Reshaping a nanobody against Roseimicrobium thioredoxin

The target was thioredoxin from Roseimicrobium: MITITDANFEAEVSDSSLPVIVDVWGDHCGSCRAMEPVLKQIATEREGQLKLCKLNLYDAPATGLRFNIRALPTFLFFKEGELVGRHSGTISKDGLLRVGGLL

The starting nanobody, numbered sequentially rather than by an antibody scheme, was: QVQLVESGGGSVQAGGSLRLSCAASGTISSFEFMGWFRQAPGKEREGVAALRVSDGSTYYADSVKGRFTVSLDNAKNTVYLQMNSLKPEDTALYYCAAMEKYFSDGDQKVLYSYWGQGTQVTVSA

Folding the sequences together gives this model.
């Protein structure tokens, strides 16, 4: 998974040729940590089909303002640089993929 | 229990300036960010500006960058939003908000959990 900051968001997300899932997380967030196995499973199963990114909100506050992030974890879905879906909170693997139109 | 109270809203013509204040009733040292949000009628509440309490770093929405400045007076526990070159599209109810540095775990972590009552800003053409 690729680490996103305020500095590289455009290059890694907006300019991506693949659909992108951005996991917006933060330190001391148990529900964020609980989603790690789910994201790792998606990364393995969908290699080459989508790009998985992580963004620590505490290190990327400008991006947090830009996308109005109010809760953690939040998952943002991008296609061709455009936000096409989002979900806040824990969710099953299939639920997450369904929100992004990736099932 | 920290309370946030906004003031300084009002009516102004396009091109004018206003300064909003947000006084905190207690210590702010446990906050990671303090900031400003706004909500226009019929629209979603959106982030406007934020300040990291520990080092004073500031962050802005693209729509206000270069026109708005957020600042902190630690001695008064007060965050300000200086709004210059105001436009009619800046008309909204403006809220002060704060995000704690660390949260107790739960199923979903709410970031900004302290909110003021809001102060109205109206910009006429």
């Amino acid at each position: 998974m690729i680490t996103i900051t305020d500095a590289n968001f455009e290059a890694e997300v907006s300019d991506s040729s693949l659909p992108v899932i951005v996991d917006v997380w933060g330190d001391h967030c148990g529900s964020c940590r609980a989603m790690e196995p789910v994201l790792k499973q998606i990364a393995t199963e969908r290699e080459g089909q989508l790009k998985l990114c992580k963004l620590n909100l505490y290190d990327a506050p400008a991006t947090g303002l830009r996308f109005n992030i109010r809760a953690l974890p939040t998952f943002l879905f991008f296609k061709e640089g455009e936000l096409v879906g989002r979900h806040s909170g824990t969710i099953s693997k299939d639920g997450l993929l369904r929100v992004g139109g990736l099932l | 229990q920290v309370q946030l109270v906004e003031s300084g809203g009002g009516s102004v013509q396009a091109g004018g300036s206003l300064r909003l204040s947000c006084a905190a009733s207690g210590t702010i040292s446990s906050f990671e960010f303090m900031g400003w949000f706004r909500q226009a009628p019929g629209k979603e509440r959106e982030g406007v500006a934020a300040l990291r309490v520990s080092d004073g770093s500031t962050y802005y929405a693209d729509s206000v960058k270069g026109r708005f400045t957020v600042s902190l007076d630690n001695a008064k526990n007060t965050v300000y939003l200086q709004m210059n070159s105001l436009k009619p599209e800046d008309t909204a109810l403006y809220y002060c908000a704060a995000m704690e540095k660390y949260f107790s775990d739960g199923d979903q972590k709410v970031l900004y959990s302290y909110w003021g009552q809001g102060t109205q800003v109206t910009v006429s053409a």

Every structure and every effect on binding described here came from computation, and none was measured at the bench.

The first candidate put tyrosine in place of the nanobody's Arg52 and aspartate in place of Gly106. Predicted binding was far weaker. Arg52, in CDR2, had hydrogen-bonded to the backbone of target Tyr58, and the backbone of Gly106, in CDR3, to target Ser31. The altered nanobody could not be placed reliably on the target, so the starting design remained the template.

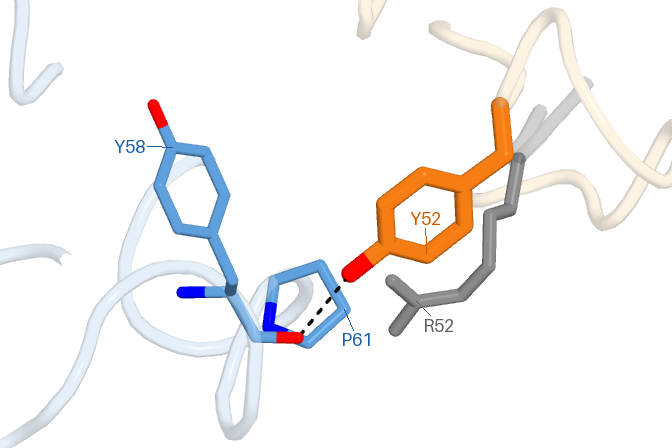
Tyrosine (new, orange) in place of Arg52 (old, gray), with target Tyr58 and Pro61 in blue. In every panel, a dashed line is a polar contact in that particular model; some don't hold up in repeat predictions, and the text doesn't count them.

The next candidate had valine in place of Phe33, lysine in place of Arg52, isoleucine in place of Tyr59 and aspartate in place of Gln108. It was strongly disfavored by the calculation. Phe33 and Tyr59 had both covered target Pro61, while Gln108 had rested on target Ala71, Ser88 and Gly89. No dependable binding arrangement emerged, which left the individual effects unknown.

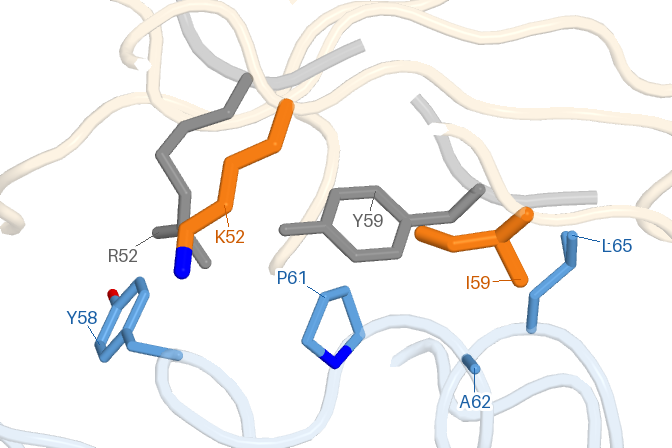
Isoleucine in place of Tyr59 and lysine in place of Arg52, with target Tyr58, Pro61, Ala62 and Leu65.

Valine in place of Ala50, in CDR2, gave a predicted gain. Both side chains lay against Leu65 on a target helix, and valine's two extra methyl groups probably filled that nonpolar contact better. Elsewhere, the nanobody's Glu44 gained a hydrogen bond to target Asn68 and Trp115 reached target Arg70, although CDR3 lost bonds to the backbone of target His28 and Gly30. This candidate became the template.

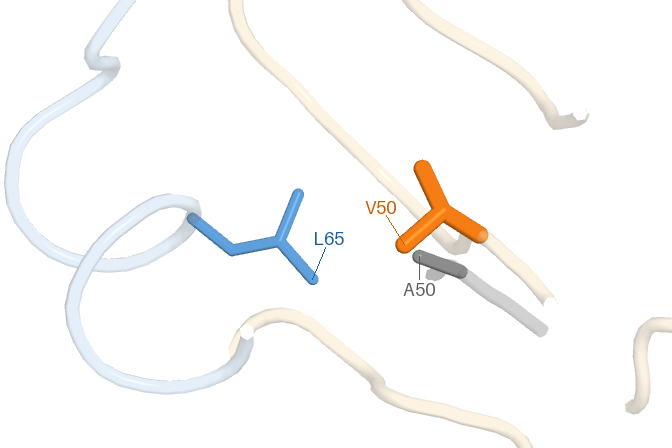
Valine in place of Ala50, with target Leu65.

Then came leucine in place of Glu32, serine in place of Tyr102, methionine in place of Phe103 and phenylalanine in place of Gln108. The combination came out ahead in the prediction. Glu32, in CDR1, had made no lasting contact, whereas leucine settled against the ring of target Tyr58. Met103 took over from residue 102 against target His28, and Phe108 met target Ala71 as well as Gly89. Added nonpolar contact was a plausible explanation, though no substitution could be credited alone. All four entered the template.

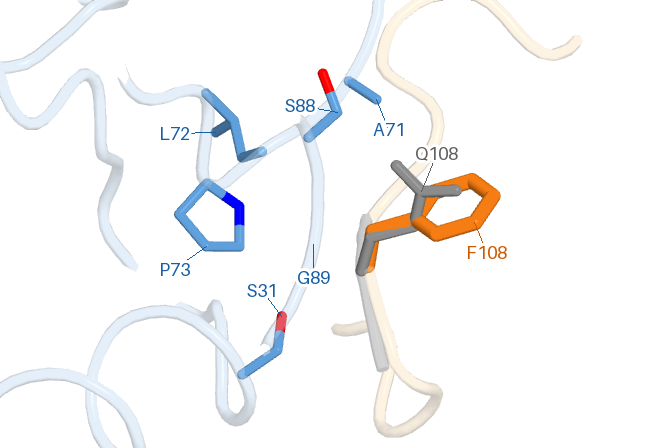
Phenylalanine in place of Gln108, with target residues including Ala71, Leu72 and Gly89.

With alanine in place of both Asp107 and Val110, predicted binding was weaker. The backbone hydrogen bond between residue 107 and target Thr90 disappeared, as did a bond from Lys109 to target Tyr58, and both alanines only grazed the target. Since alanine has the same backbone groups, the lost bond suggested that the loop had shifted. The template was kept.

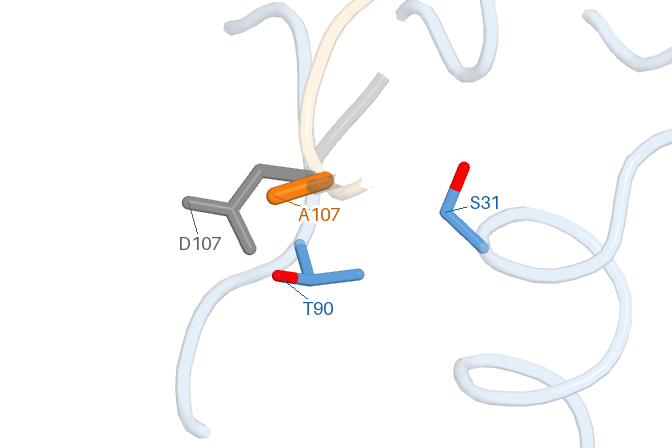
Alanine in place of Asp107, with target Ser31 and Thr90.

Another candidate combined isoleucine in place of Leu32, alanine in place of Val50, serine in place of Tyr59 and methionine in place of Leu111. The result was a large predicted loss. All four positions kept most of their partners, though Met111 traded target Ile69 for Tyr58, and the bonds from Asp107 to target Thr90 and Lys109 to target Tyr58 vanished. Undoing the helpful valine and shrinking Tyr59 may have thinned the cover over the target helix bearing Pro61 and Leu65.

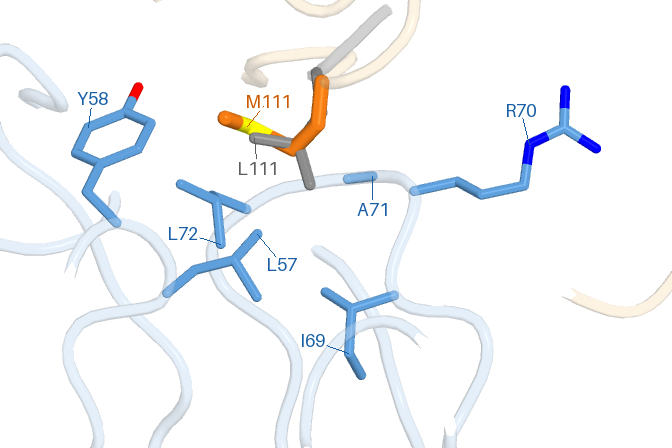
Methionine in place of Leu111, with target Leu57, Tyr58 and Ile69 through Leu72.

Threonine in place of Asp55 was predicted to be harmless, with no real benefit either. Neither side chain at this CDR2 position stayed in contact with the target, which probably explained why the charge mattered so little. The template retained aspartate.

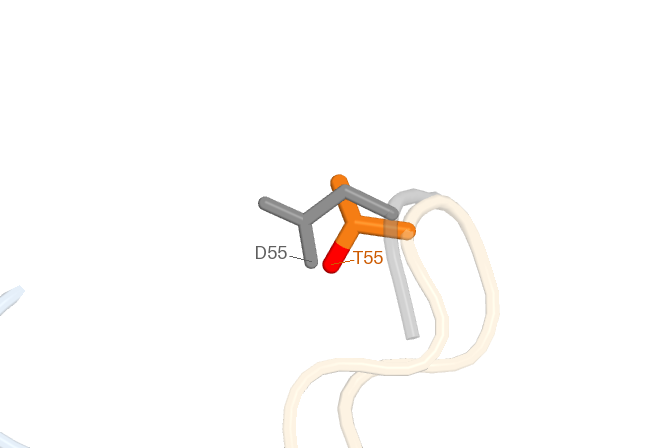
Threonine in place of Asp55, with no target residue near enough to show.

Aspartate in place of Val110, together with valine in place of Leu111, was favored by the calculation. Val110 had only brushed target Arg70, whereas aspartate formed a salt bridge with it. Val111 gave up target Ile69 and Ala71 but kept the nonpolar contacts with Leu57 and Leu72 and the backbone bond to Arg70. In the nanobody's framework, Phe37 reached target Arg70 and Gly47 bonded to target Asn68. Charge pairing was a likely contributor, though the substitutions were not separated. Both were carried into the template, where Phe108 now lay against target His28, Cys29 and Leu72.

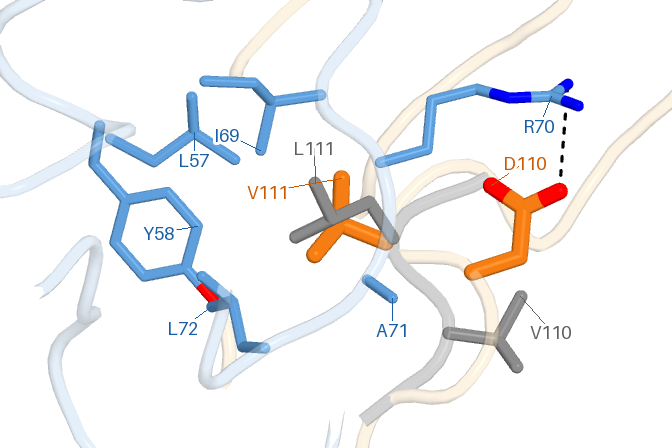
Aspartate in place of Val110 and valine in place of Leu111, with target Leu57, Tyr58 and Ile69 through Leu72.

Leucine in place of Ser104 and isoleucine in place of Val111 came out behind in the prediction. Residue 104 still only skimmed target His28. Ile111 kept valine's contacts and added target Ala71, but Phe33 lost target Tyr58, Asp105 lost His28 and Tyr112 lost Arg70. The extra bulk may have nudged the nanobody out of position, and the pair was dropped.

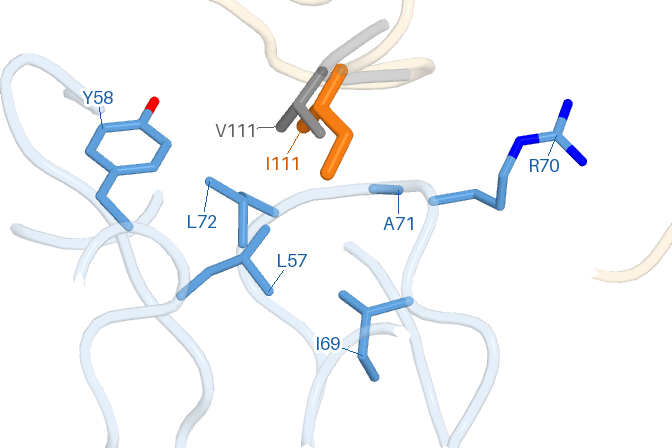
Isoleucine in place of Val111, with target Leu57, Tyr58 and Ile69 through Leu72.

Glutamate in place of Val111, on its own, was predicted to be harmful. It kept the backbone bond to target Arg70 and even gained a hydrogen bond to target Tyr58, but it left target Leu57. The nanobody's Asp105 also lost its salt bridge with target Arg33. One new hydrogen bond apparently could not pay for bringing a charge into a site lined by leucines, so valine stayed.

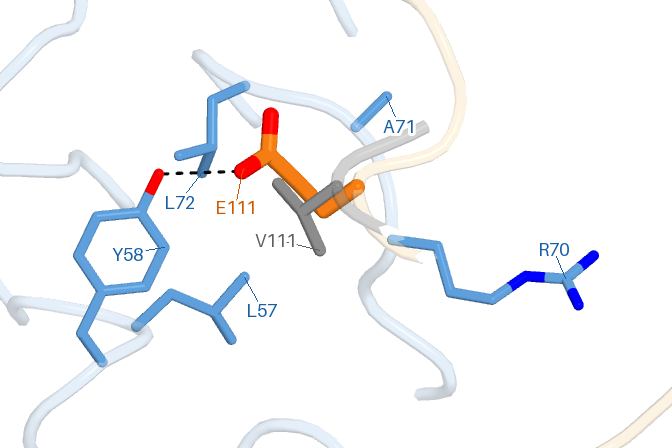
Glutamate in place of Val111, with target Leu57, Tyr58, Arg70, Ala71 and Leu72.

Glutamate in place of Phe108, paired with threonine in place of Asp110, produced a predicted loss. Residue 108 moved from target His28, Cys29 and Leu72 toward Ser31, Gly89 and Thr90, and Lys109 took over the backbone bond to Leu72. Neutral threonine could not form the salt bridge with target Arg70, and Phe37 and Tyr112 also left that arginine. The new polar bonds seemed a poor exchange for a ring contact and a charge pair.

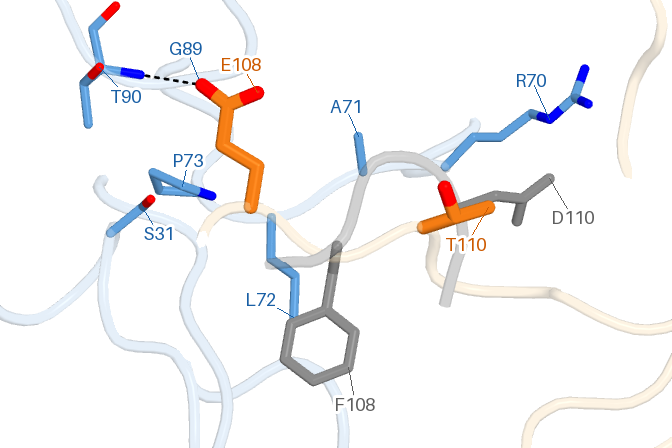
Glutamate in place of Phe108 and threonine in place of Asp110, with target residues including Ser31, Arg70, Leu72 and Thr90.

The following candidate carried serine in place of Phe33 and phenylalanine in place of Lys109. It was disfavored relative to the template. Phe33 had spanned target Tyr58 and Pro61, and little serine held on to neither. Phe109, like the lysine, made only glancing contact with target Arg70 and Ala71. The missing ring in CDR1 therefore looked the likelier cause.

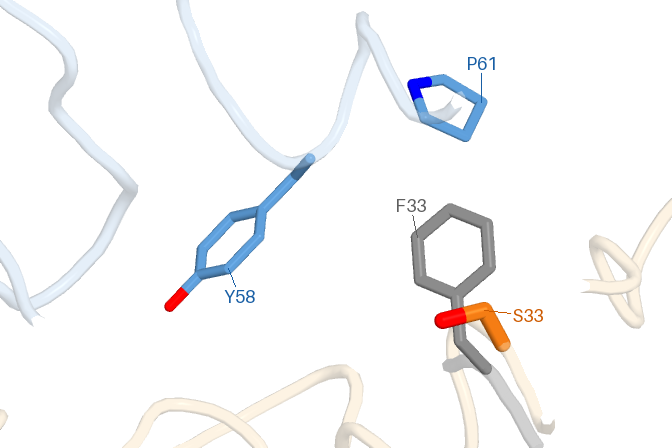
Serine in place of Phe33, with target Tyr58 and Pro61.

Valine in place of Arg52 and tryptophan in place of Asp110 left predicted binding much weaker. Valine touched target Pro61, but its side chain could not donate arginine's hydrogen bond to the Tyr58 backbone. Tryptophan lay on target Ala71, abandoning the salt bridge with Arg70, and Phe108 lost its backbone bond to target Leu72. Nonpolar contact apparently could not stand in for these polar links.

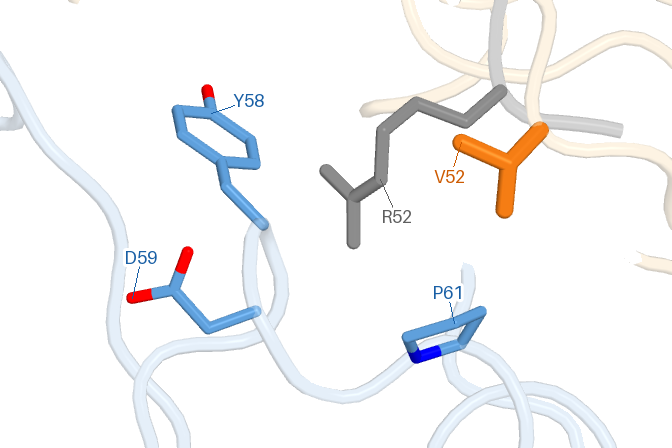
Valine in place of Arg52, with target Tyr58, Asp59 and Pro61.

Glutamate in place of Phe108, this time with leucine in place of Val111, fell behind the template in the prediction. Glu108 kept target Cys29 and Leu72 but lost His28. Leu111 regained target Ile69 and Ala71, while Asp110 and Tyr112 packed less closely around target Arg70. Leucine had served in earlier templates, so the charge replacing the ring was a reasonable suspect, but the pair could not be disentangled.

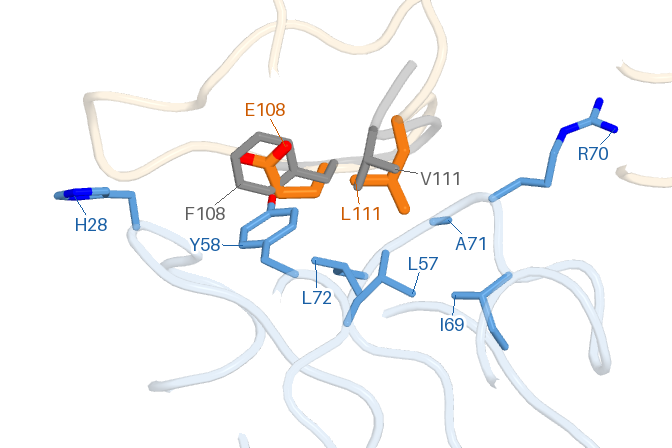
Glutamate in place of Phe108 and leucine in place of Val111, with target residues including His28, Leu57, Arg70 and Leu72.

One candidate changed CDR3 with threonine in place of Ser102, leucine in place of Ser104, glutamate in place of Asp110 and phenylalanine in place of Tyr112. It too brought a predicted loss. Glutamate preserved the salt bridge with target Arg70, but Phe112 and Trp115 slipped away from that arginine. Thr102 lost the backbone bond that Ser102 had by then formed with target His28, and Leu104 added little. Even conservative substitutions seemed able to unsettle this loop.

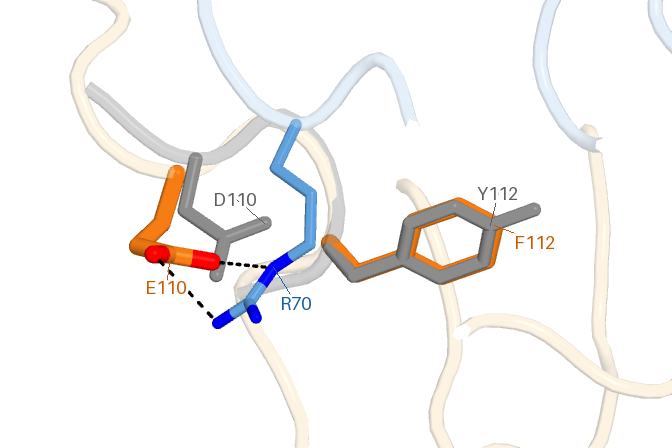
Glutamate in place of Asp110 and phenylalanine in place of Tyr112, with target Arg70.

Valine in place of Tyr59 and aspartate in place of Val111 were predicted to be very harmful. Val59 still met target Pro61 and Ala62 and reached Leu65, which Val50 lost. Asp111 touched only target Ala71, forfeiting both leucines and the backbone bond to Arg70. This fitted the earlier suggestion that the site tolerated a negative charge poorly, although losing the tyrosine ring may have contributed.

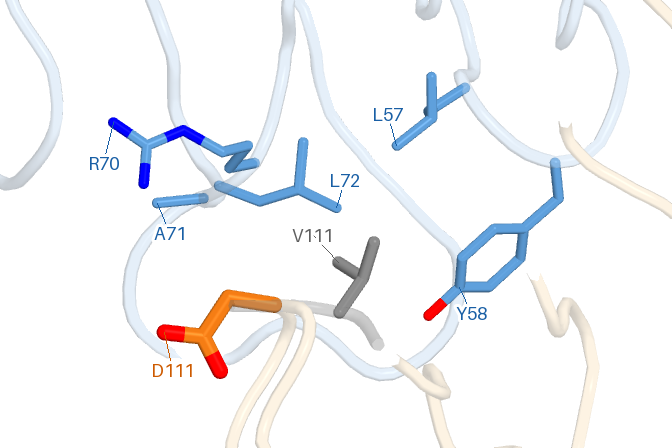
Aspartate in place of Val111, with target Leu57, Tyr58, Arg70, Ala71 and Leu72.

Next were glutamate in place of Arg52, phenylalanine in place of Tyr59, leucine in place of Gly106 and tryptophan in place of Lys109. The calculation disfavored the set. Phe59 kept tyrosine's contacts, and Trp109 rested on target Arg70. However, Glu52 lost the bond to target Tyr58, Leu106 exchanged a backbone bond to target His28 for contact with Leu72, and Asp105 lost target Arg33. The broken polar links probably outweighed the added packing.

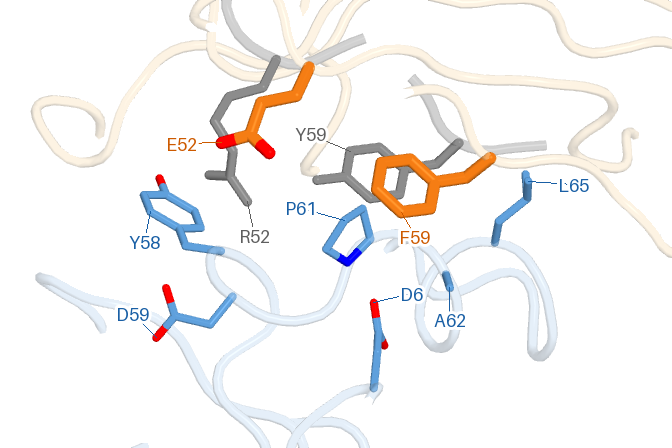
Phenylalanine in place of Tyr59 and glutamate in place of Arg52, with target residues including Tyr58, Pro61, Ala62 and Leu65.

Glutamine in place of Phe108, combined with tyrosine in place of Val111, came out far behind in the prediction. Gln108 made no persistent contact, surrendering target His28, Cys29 and Leu72. Tyr111 kept the backbone bond to target Arg70 but lost Leu57, perhaps because its ring was too large for valine's site. The template stood.

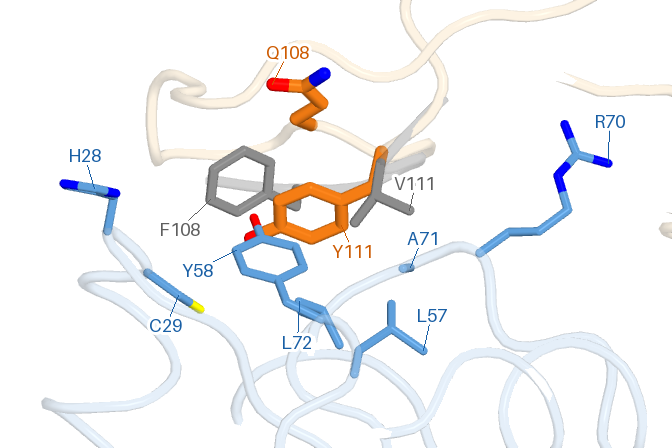
Glutamine in place of Phe108 and tyrosine in place of Val111, with target residues including His28, Cys29, Leu57, Arg70 and Leu72.

The best design overall carried Leu32, Val50, Ser102, Met103, Phe108, Asp110 and Val111. Its interface was modelled with confidence, and its predicted binding was far stronger than at the start. Its sequence was: QVQLVESGGGSVQAGGSLRLSCAASGTISSFLFMGWFRQAPGKEREGVAVLRVSDGSTYYADSVKGRFTVSLDNAKNTVYLQMNSLKPEDTALYYCAAMEKSMSDGDFKDVYSYWGQGTQVTVSA

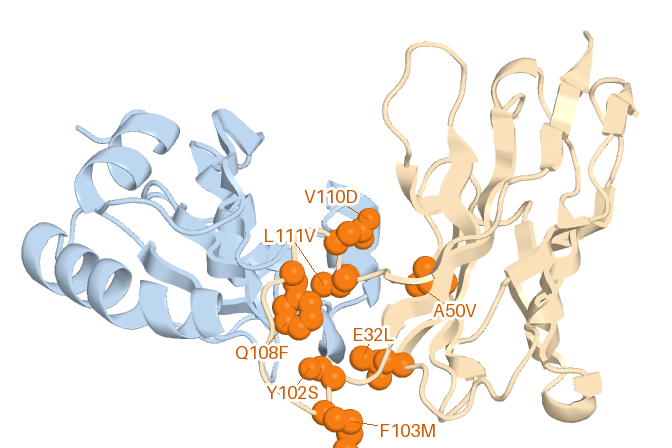
The final complex, with the target in pale blue, the nanobody in pale orange and side chains that differ from the start as orange spheres.

Against the target's Tyr58, Pro61 and Leu65, the predictions favored a nonpolar cover from the nanobody: leucine at 32, aromatic rings at 33 and 59, and valine at 50, with Arg52 bonding to the Tyr58 backbone. In CDR3, they favored phenylalanine at 108 against target His28, Cys29 and Leu72, a negative charge at 110 facing target Arg70, and a compact nonpolar residue at 111 touching target Leu57 and Leu72. Backbone bonds to target His28, Asn68, Arg70 and Leu72 supported this arrangement.

The predictions argued against replacing Arg52, removing the rings at 33, 59 or 108, and putting an acidic or bulky aromatic side chain at 111. Most of that evidence came from combined substitutions, with only the benefit of Val50, the cost of Glu111 and the neutrality of Thr55 seen in isolation. The calculation favored charge where the target offered an opposite charge, and a snug nonpolar fit where it offered leucines.